# Mutating a minibinder against corrinoid adenosyltransferase

The target is a bacterial corrinoid adenosyltransferase.

Target sequence: MGFKIYTKAGDDGKTGLIGGERVSKHHIRVESYGTVDELNSHIGMIRCHVKGKTEEILLAEVQNDLFTIGSFLASAASSNISLPELGEEKIGRLESEIDRLTAVLPELKNFILPGGSIQGAQAHVARCVCRRAERLVVQLSDIEDVPAFVIKYLNRLSDYLFTLARFLDHQNGGIEIIWKPEK

Starting binder sequence: SRLIRYFRYASRQFSPSIVLQVGLNRLEEETDPDERRELRRFIARIAGREDKPSRFYKKNRDRFEAIFRALR

Structure prediction before any mutation:
Amino acid sequence: MGFKIYTKAGDDGKTGLIGGERVSKHHIRVESYGTVDELNSHIGMIRCHVKGKTEEILLAEVQNDLFTIGSFLASAASSNISLPELGEEKIGRLESEIDRLTAVLPELKNFILPGGSIQGAQAHVARCVCRRAERLVVQLSDIEDVPAFVIKYLNRLSDYLFTLARFLDHQNGGIEIIWKPEK
Amino acid sequence: SRLIRYFRYASRQFSPSIVLQVGLNRLEEETDPDERRELRRFIARIAGREDKPSRFYKKNRDRFEAIFRALR
């Protein structure tokens, strides 16, 4: 006997309720800021690998930004709290660091598999969680106003985490594992 | 084609920026004319999904413009 956790979220039978629309705004909001919190924890773990290095400085800034974003998402539309002006300079900061790391990496000619190093693998886990957070925020933005900055920030952060994972592999003697299609 | 199936699947896993980066670099190495054309079409489709030109697009404008011209 097993419990199907899958069926709890899907009221597929639509028993007088709009089953597909039973997922409340509150649920999507909780998943959104909960996932941002999870992401922040993964960023913290990466910081342990780069303690005392330049990369730690940006990651600490990212953790502060994610806390601000998470607080905003938890406050929802009912709050009198506006997202502080996290401006385009935050995006530019991520882009500058992507460019700096990229300058010492080989050209990316193939998709890669995570696992070149423990440090890079951890950054890839964070990247995946970041992408999940972005999808949830997009879903939330379909039903309430979410500043476009939040989605843009998470999108750019996932690119930074991808680049950071490659950099950590490179710095820790790892080998990028090329994803090759079968045959 | 098999190459396009590979890229199409990867586009679900990686951001458009990463997919375009791999696509552009792979196009420079692909010699099969049919695969090159299909890859160009794929790259153009991904690049066209954004509301505004991305930073990556702007930094690589000449490479993208060459693709659009080749598809004409």

All structures and binding effects described here are computed predictions, not measurements.

## Trial 1: Gln21→Phe

The binder bearing Gln21→Phe is predicted to stick to the target far worse than its parent, the starting design. Gln21, on the binder's second helix, rests against Leu108 in a target loop. The variant yields no reliable model of the complex, so its contacts are unknown. Phenylalanine suits leucine chemically, but the rigid ring may be too bulky here. The parent is retained.

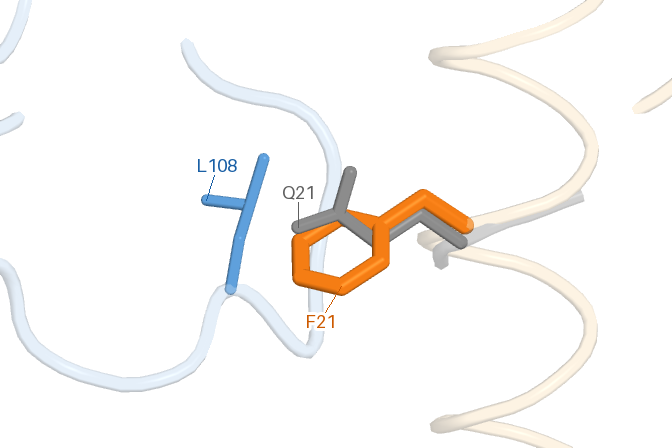
Gln21→Phe beside target Leu108, with the old side chain in gray, the new one in orange and the target residue in blue. Throughout, dashed lines are the polar contacts of just the one model drawn; a bond that most other predictions lack is treated as absent in the text.

## Trial 2: Arg12→Leu/Ser17→Asn

The Arg12→Leu/Ser17→Asn variant's predicted binding parallels the parent's. Binder Arg12 and Ser17 only graze target Arg131 and Asp159, respectively. After mutation, the backbone of Leu12 hydrogen-bonds to Arg131, Asn17 hydrogen-bonds to Asp159, and binder Tyr6 gains contact with target Lys180. These additions bring no evident advantage, and neither mutation is kept.

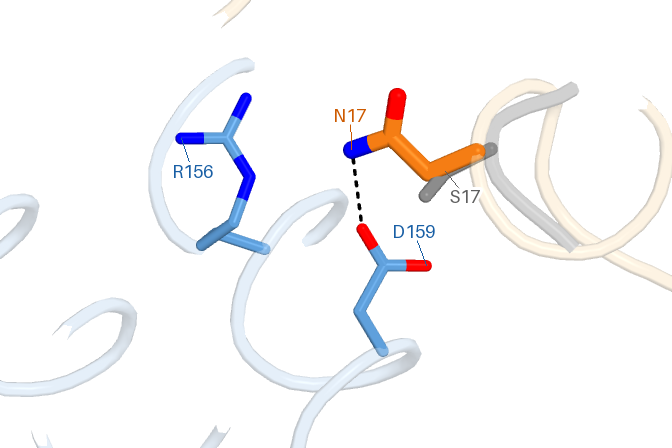
Ser17→Asn with target Arg156 and Asp159.

## Trial 3: Phe14→Gly

After Phe14→Gly, predicted binding deteriorates. Phe14, in the loop following the binder's first helix, nestles against target Phe111, Arg127 and Phe162. The variant cannot be placed on the target with confidence. Glycine removes the ring and makes the backbone more flexible, and either effect could account for the loss. Phe14 stays.

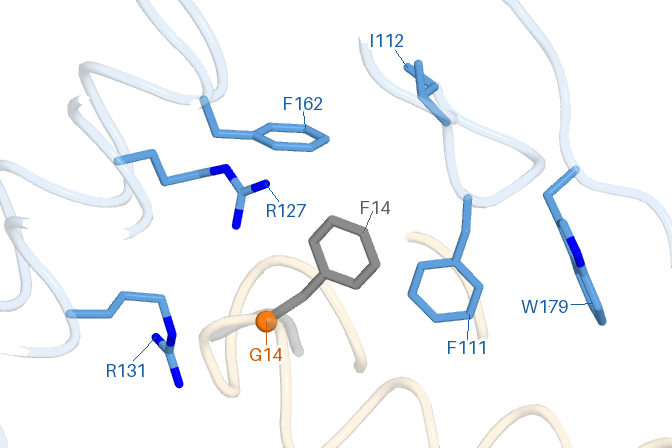
Phe14→Gly among target residues including Phe111, Arg127 and Phe162.

## Trial 4: Val22→Met

The binder bearing Val22→Met is expected to hold the target less well than the parent. Val22, on helix 2, lies against target loop residues Leu108, Asn110 and Phe111. No dependable bound structure emerges for the variant. Since both side chains are hydrophobic, methionine's length or flexibility is the likelier problem. The mutation is discarded.

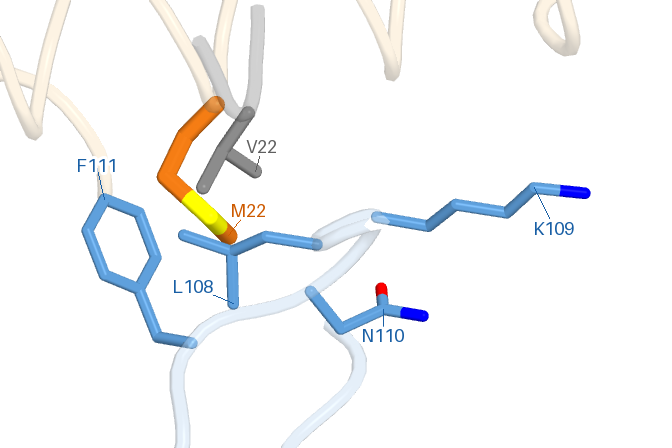
Val22→Met beside the target segment from Leu108 to Phe111.

## Trial 5: Phe14→Trp

The Phe14→Trp variant roughly matches the parent in computed binding. Tryptophan preserves the contacts with target Phe111, Arg127 and Phe162 and reaches Pro114 and His124 as well. Binder Ser17 gains a hydrogen bond to target Asp159, while binder Arg2 and Gln13 lose theirs to target Lys183 and Arg127, respectively. The site appears to accept a larger aromatic ring without rewarding it, and the parent stands.

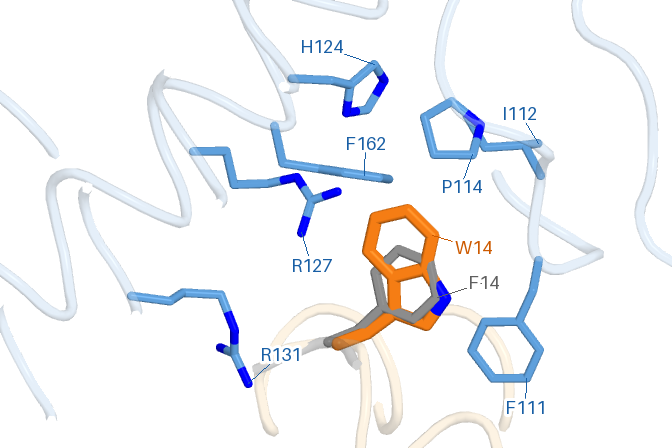
Phe14→Trp among target residues including Phe111, Pro114, His124, Arg127 and Phe162.

## Trial 6: Val22→Tyr/Arg55→Tyr

Modelled binding weakens after Val22→Tyr/Arg55→Tyr. Tyr22 touches the same target residues as valine, but binder Asn25 and Glu29 no longer lie against target Lys109, suggesting that the ring disturbs the fit along the loop. On helix 4, Arg55 forms salt bridges with target Glu95 and Asp99. Neutral Tyr55 gives these up and leans on target Glu95 and Arg156. Either mutation could be responsible, and both are dropped.

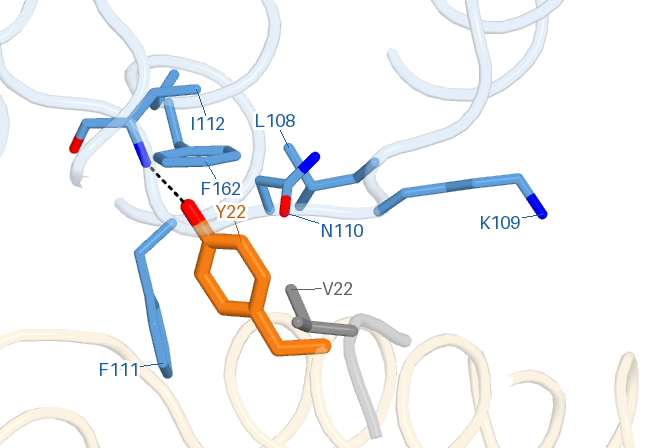
Val22→Tyr with target Leu108 through Ile112 and Phe162.

## Trial 7: Ser17→Thr/Arg55→His

The binder bearing Ser17→Thr/Arg55→His is predicted to stick better than the parent. Where Ser17 on helix 2 hardly meets target Asp159, Thr17 both hydrogen-bonds to it and sits against it, perhaps because branching steadies the hydroxyl. His55 stays in contact with target Glu95 and trades arginine's salt bridges for a hydrogen bond to Asp99.

Elsewhere, binder Arg26 gains a hydrogen bond to target Asn110, while those from binder Arg2 to target Lys183 and from binder Gln13 to target Arg127 and Arg131 disappear. The benefit cannot be assigned to either mutation alone. This variant becomes the parent.

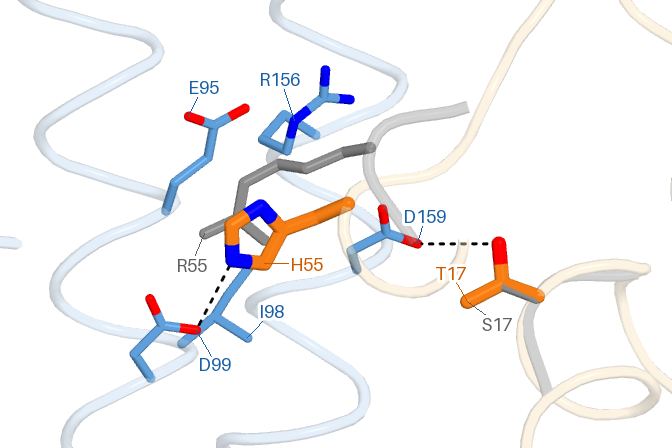
Ser17→Thr/Arg55→His near target Glu95, Asp99 and Asp159, with the old binder superimposed on the new pose.

## Trial 8: Ala10→Leu/Pro53→Ala

The Ala10→Leu/Pro53→Ala variant underperforms the parent in predicted binding by a wide margin. On helix 1, Leu10 meets target Phe111 and Trp179, as alanine does. Binder Phe14, however, exchanges its contact with Trp179 for one with target Arg127, to which the backbone of binder Gln13 again hydrogen-bonds. Binder loop position 53 has no persistent target contact in either form. Leucine may crowd the aromatic patch, or losing proline may loosen the loop. Neither mutation is carried forward.

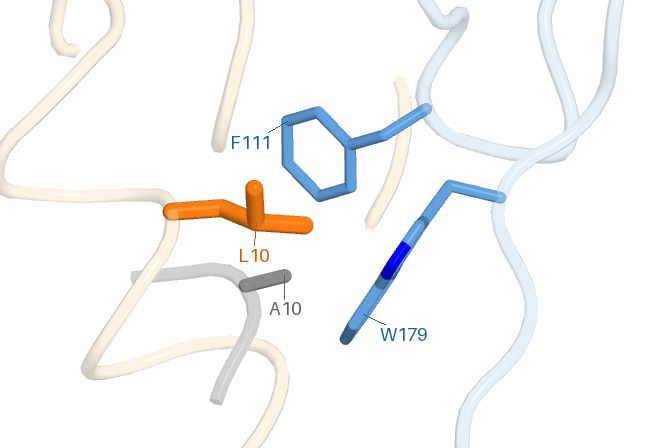
Ala10→Leu with target Phe111 and Trp179.

## Trial 9: Ala10→Gly

After Ala10→Gly, predicted binding improves. Ala10 lies against target Phe111 and Trp179, whereas glycine only brushes them, and binder Phe14 also loses contact with Trp179. These losses do not explain the gain, and glycine usually destabilizes a helix. Possibly the missing methyl leaves the surrounding rings more room to settle. The variant is the new parent.

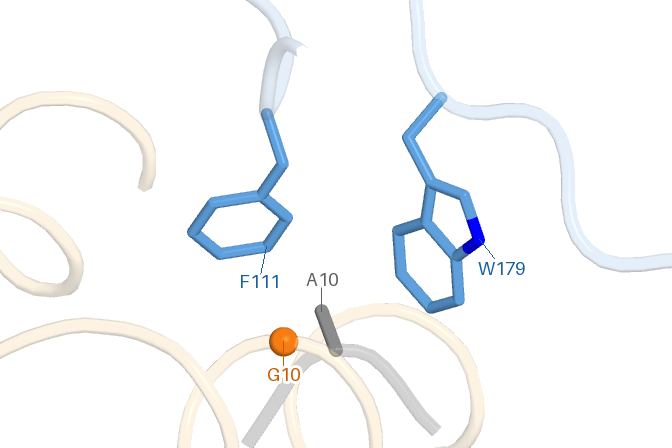
Ala10→Gly with target Phe111 and Trp179.

## Trial 10: Tyr6→Phe

The binder bearing Tyr6→Phe is computed to bind less well than the parent. From helix 1, either ring contacts target Phe111, Trp179 and Pro181, but only tyrosine hydrogen-bonds to the backbone of Phe111. Because the mutation removes just the hydroxyl, that bond probably helps anchor the target loop. Tyr6 is retained.

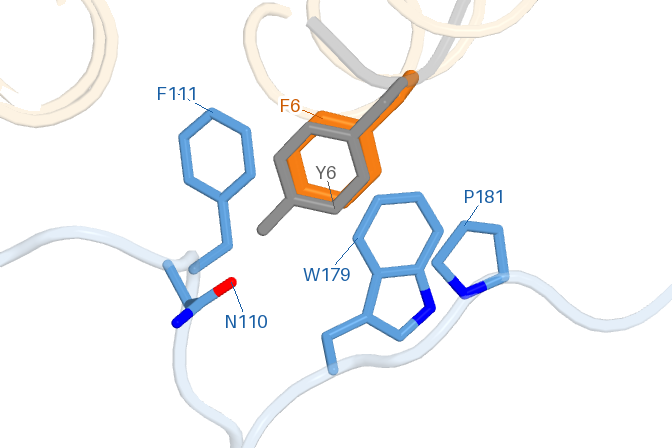
Tyr6→Phe with target Asn110, Phe111, Trp179 and Pro181.

## Trial 11: Tyr6→Phe/Val22→Ile

The Tyr6→Phe/Val22→Ile variant's predicted binding falls short of the parent's. Phe6 again lacks the hydrogen bond to target Phe111. Ile22 keeps valine's contacts with target Leu108, Asn110 and Phe111 and adds Lys109. The missing hydroxyl could suffice to explain the result, so isoleucine's own effect remains uncertain. The parent is unchanged.

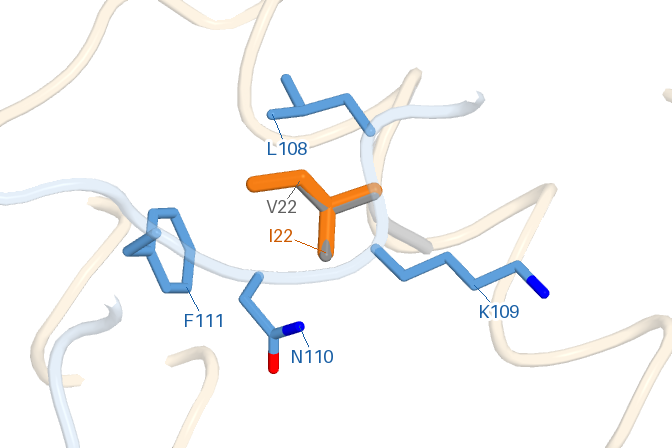
Val22→Ile beside target Leu108, Lys109, Asn110 and Phe111.

## Trial 12: Ile18→Val

Modelled binding remains comparable after Ile18→Val. Ile18, on helix 2, touches target Phe162, and the smaller valine touches both Phe162 and Phe111. Either branched hydrophobic side chain seems adequate for this aromatic surface. The parent keeps isoleucine.

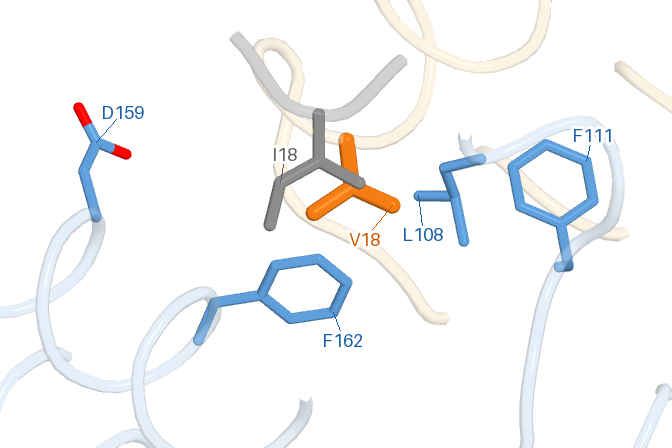
Ile18→Val with target Leu108, Phe111, Asp159 and Phe162.

## Trial 13: Tyr9→Arg

The binder bearing Tyr9→Arg is predicted to stick about as well as the parent. Tyr9, on helix 1, lies against target Trp179. Arginine maintains that contact and extends to target Pro181, so its long chain and flat guanidinium group can plausibly stand in for the ring. The mutation is not adopted.

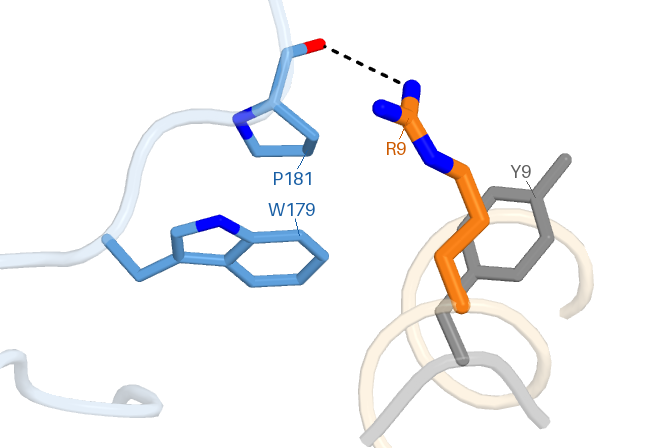
Tyr9→Arg with target Trp179 and Pro181.

## Trial 14: Val19→Thr

The Val19→Thr variant's computed binding is on a par with the parent's. Val19, on helix 2, presses against target Phe111, while threonine, similar in shape but more polar, makes only glancing contact. Close hydrophobic packing therefore seems dispensable at this position. Valine remains.

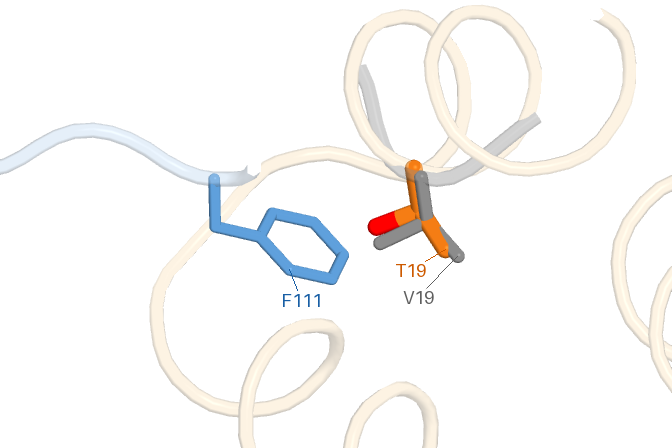
Val19→Thr beside target Phe111.

## Trial 15: Gln21→Asp/Lys59→Asn

After Gln21→Asp/Lys59→Asn, predicted binding strengthens. The shorter Asp21 largely withdraws from target Leu108. On helix 4, Lys59 rests against target Asp99 and forms a salt bridge with it, which Asn59 replaces with a hydrogen bond. The contacts offer no clear reason for the gain, and neither mutation is tested alone. Both are kept.

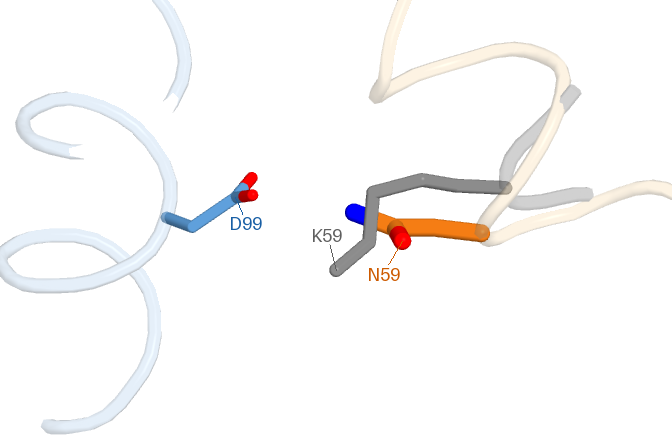
Lys59→Asn beside target Asp99.

## The final design and what the target wants

The best design carries Ala10→Gly/Ser17→Thr/Gln21→Asp/Arg55→His/Lys59→Asn. It is predicted to bind far better than the starting design, and its interface is modelled with confidence.

Final binder sequence: SRLIRYFRYGSRQFSPTIVLDVGLNRLEEETDPDERRELRRFIARIAGREDKPSHFYKNNRDRFEAIFRALR

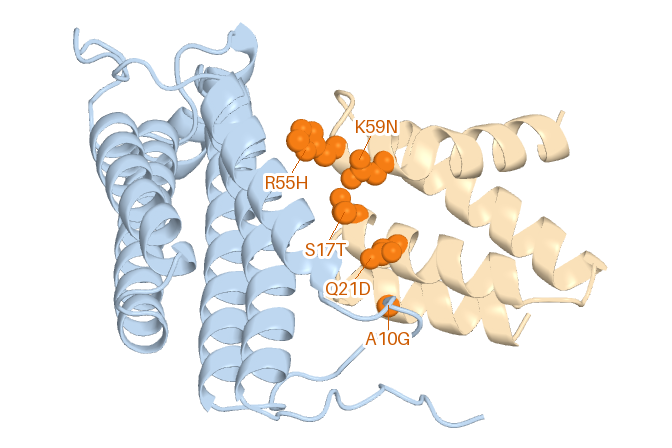
The final complex, with the target in pale blue, the binder in pale orange and side chains that differ from the start as orange spheres.

The predictions favor a hydrophobic face built around target Phe111 and extending to Phe162 and Trp179. On the binder, this calls for tyrosine at position 6, with its hydrogen bond to the target backbone, and an aromatic ring at 14. Phe7 and compact, branched residues at 18, 19 and 22 complete the face. Glycine is preferred to alanine at 10, while arginine at 9, valine at 18 and threonine at 19 are tolerated.

Around this core, the favored design makes polar contacts. Binder Ser15 and Thr17 hydrogen-bond to target Asp159, and binder His55 and Asn59 to target Asp99, so salt bridges to these acids appear unnecessary. Binder Asn25, Arg26 and Glu29 engage the target loop from Glu107 to Asn110. The choices at binder positions 17, 21, 55 and 59 are supported only in pairs.

The predictions argue against removing the binder's hydroxyl at 6 or its ring at 14, and against phenylalanine at 21 or methionine at 22. Leucine at 10 and tyrosine at 22 are also suspect, though each is seen only alongside another mutation. Added bulk against the target loop is best avoided, and extra contacts alone do not ensure stronger predicted binding.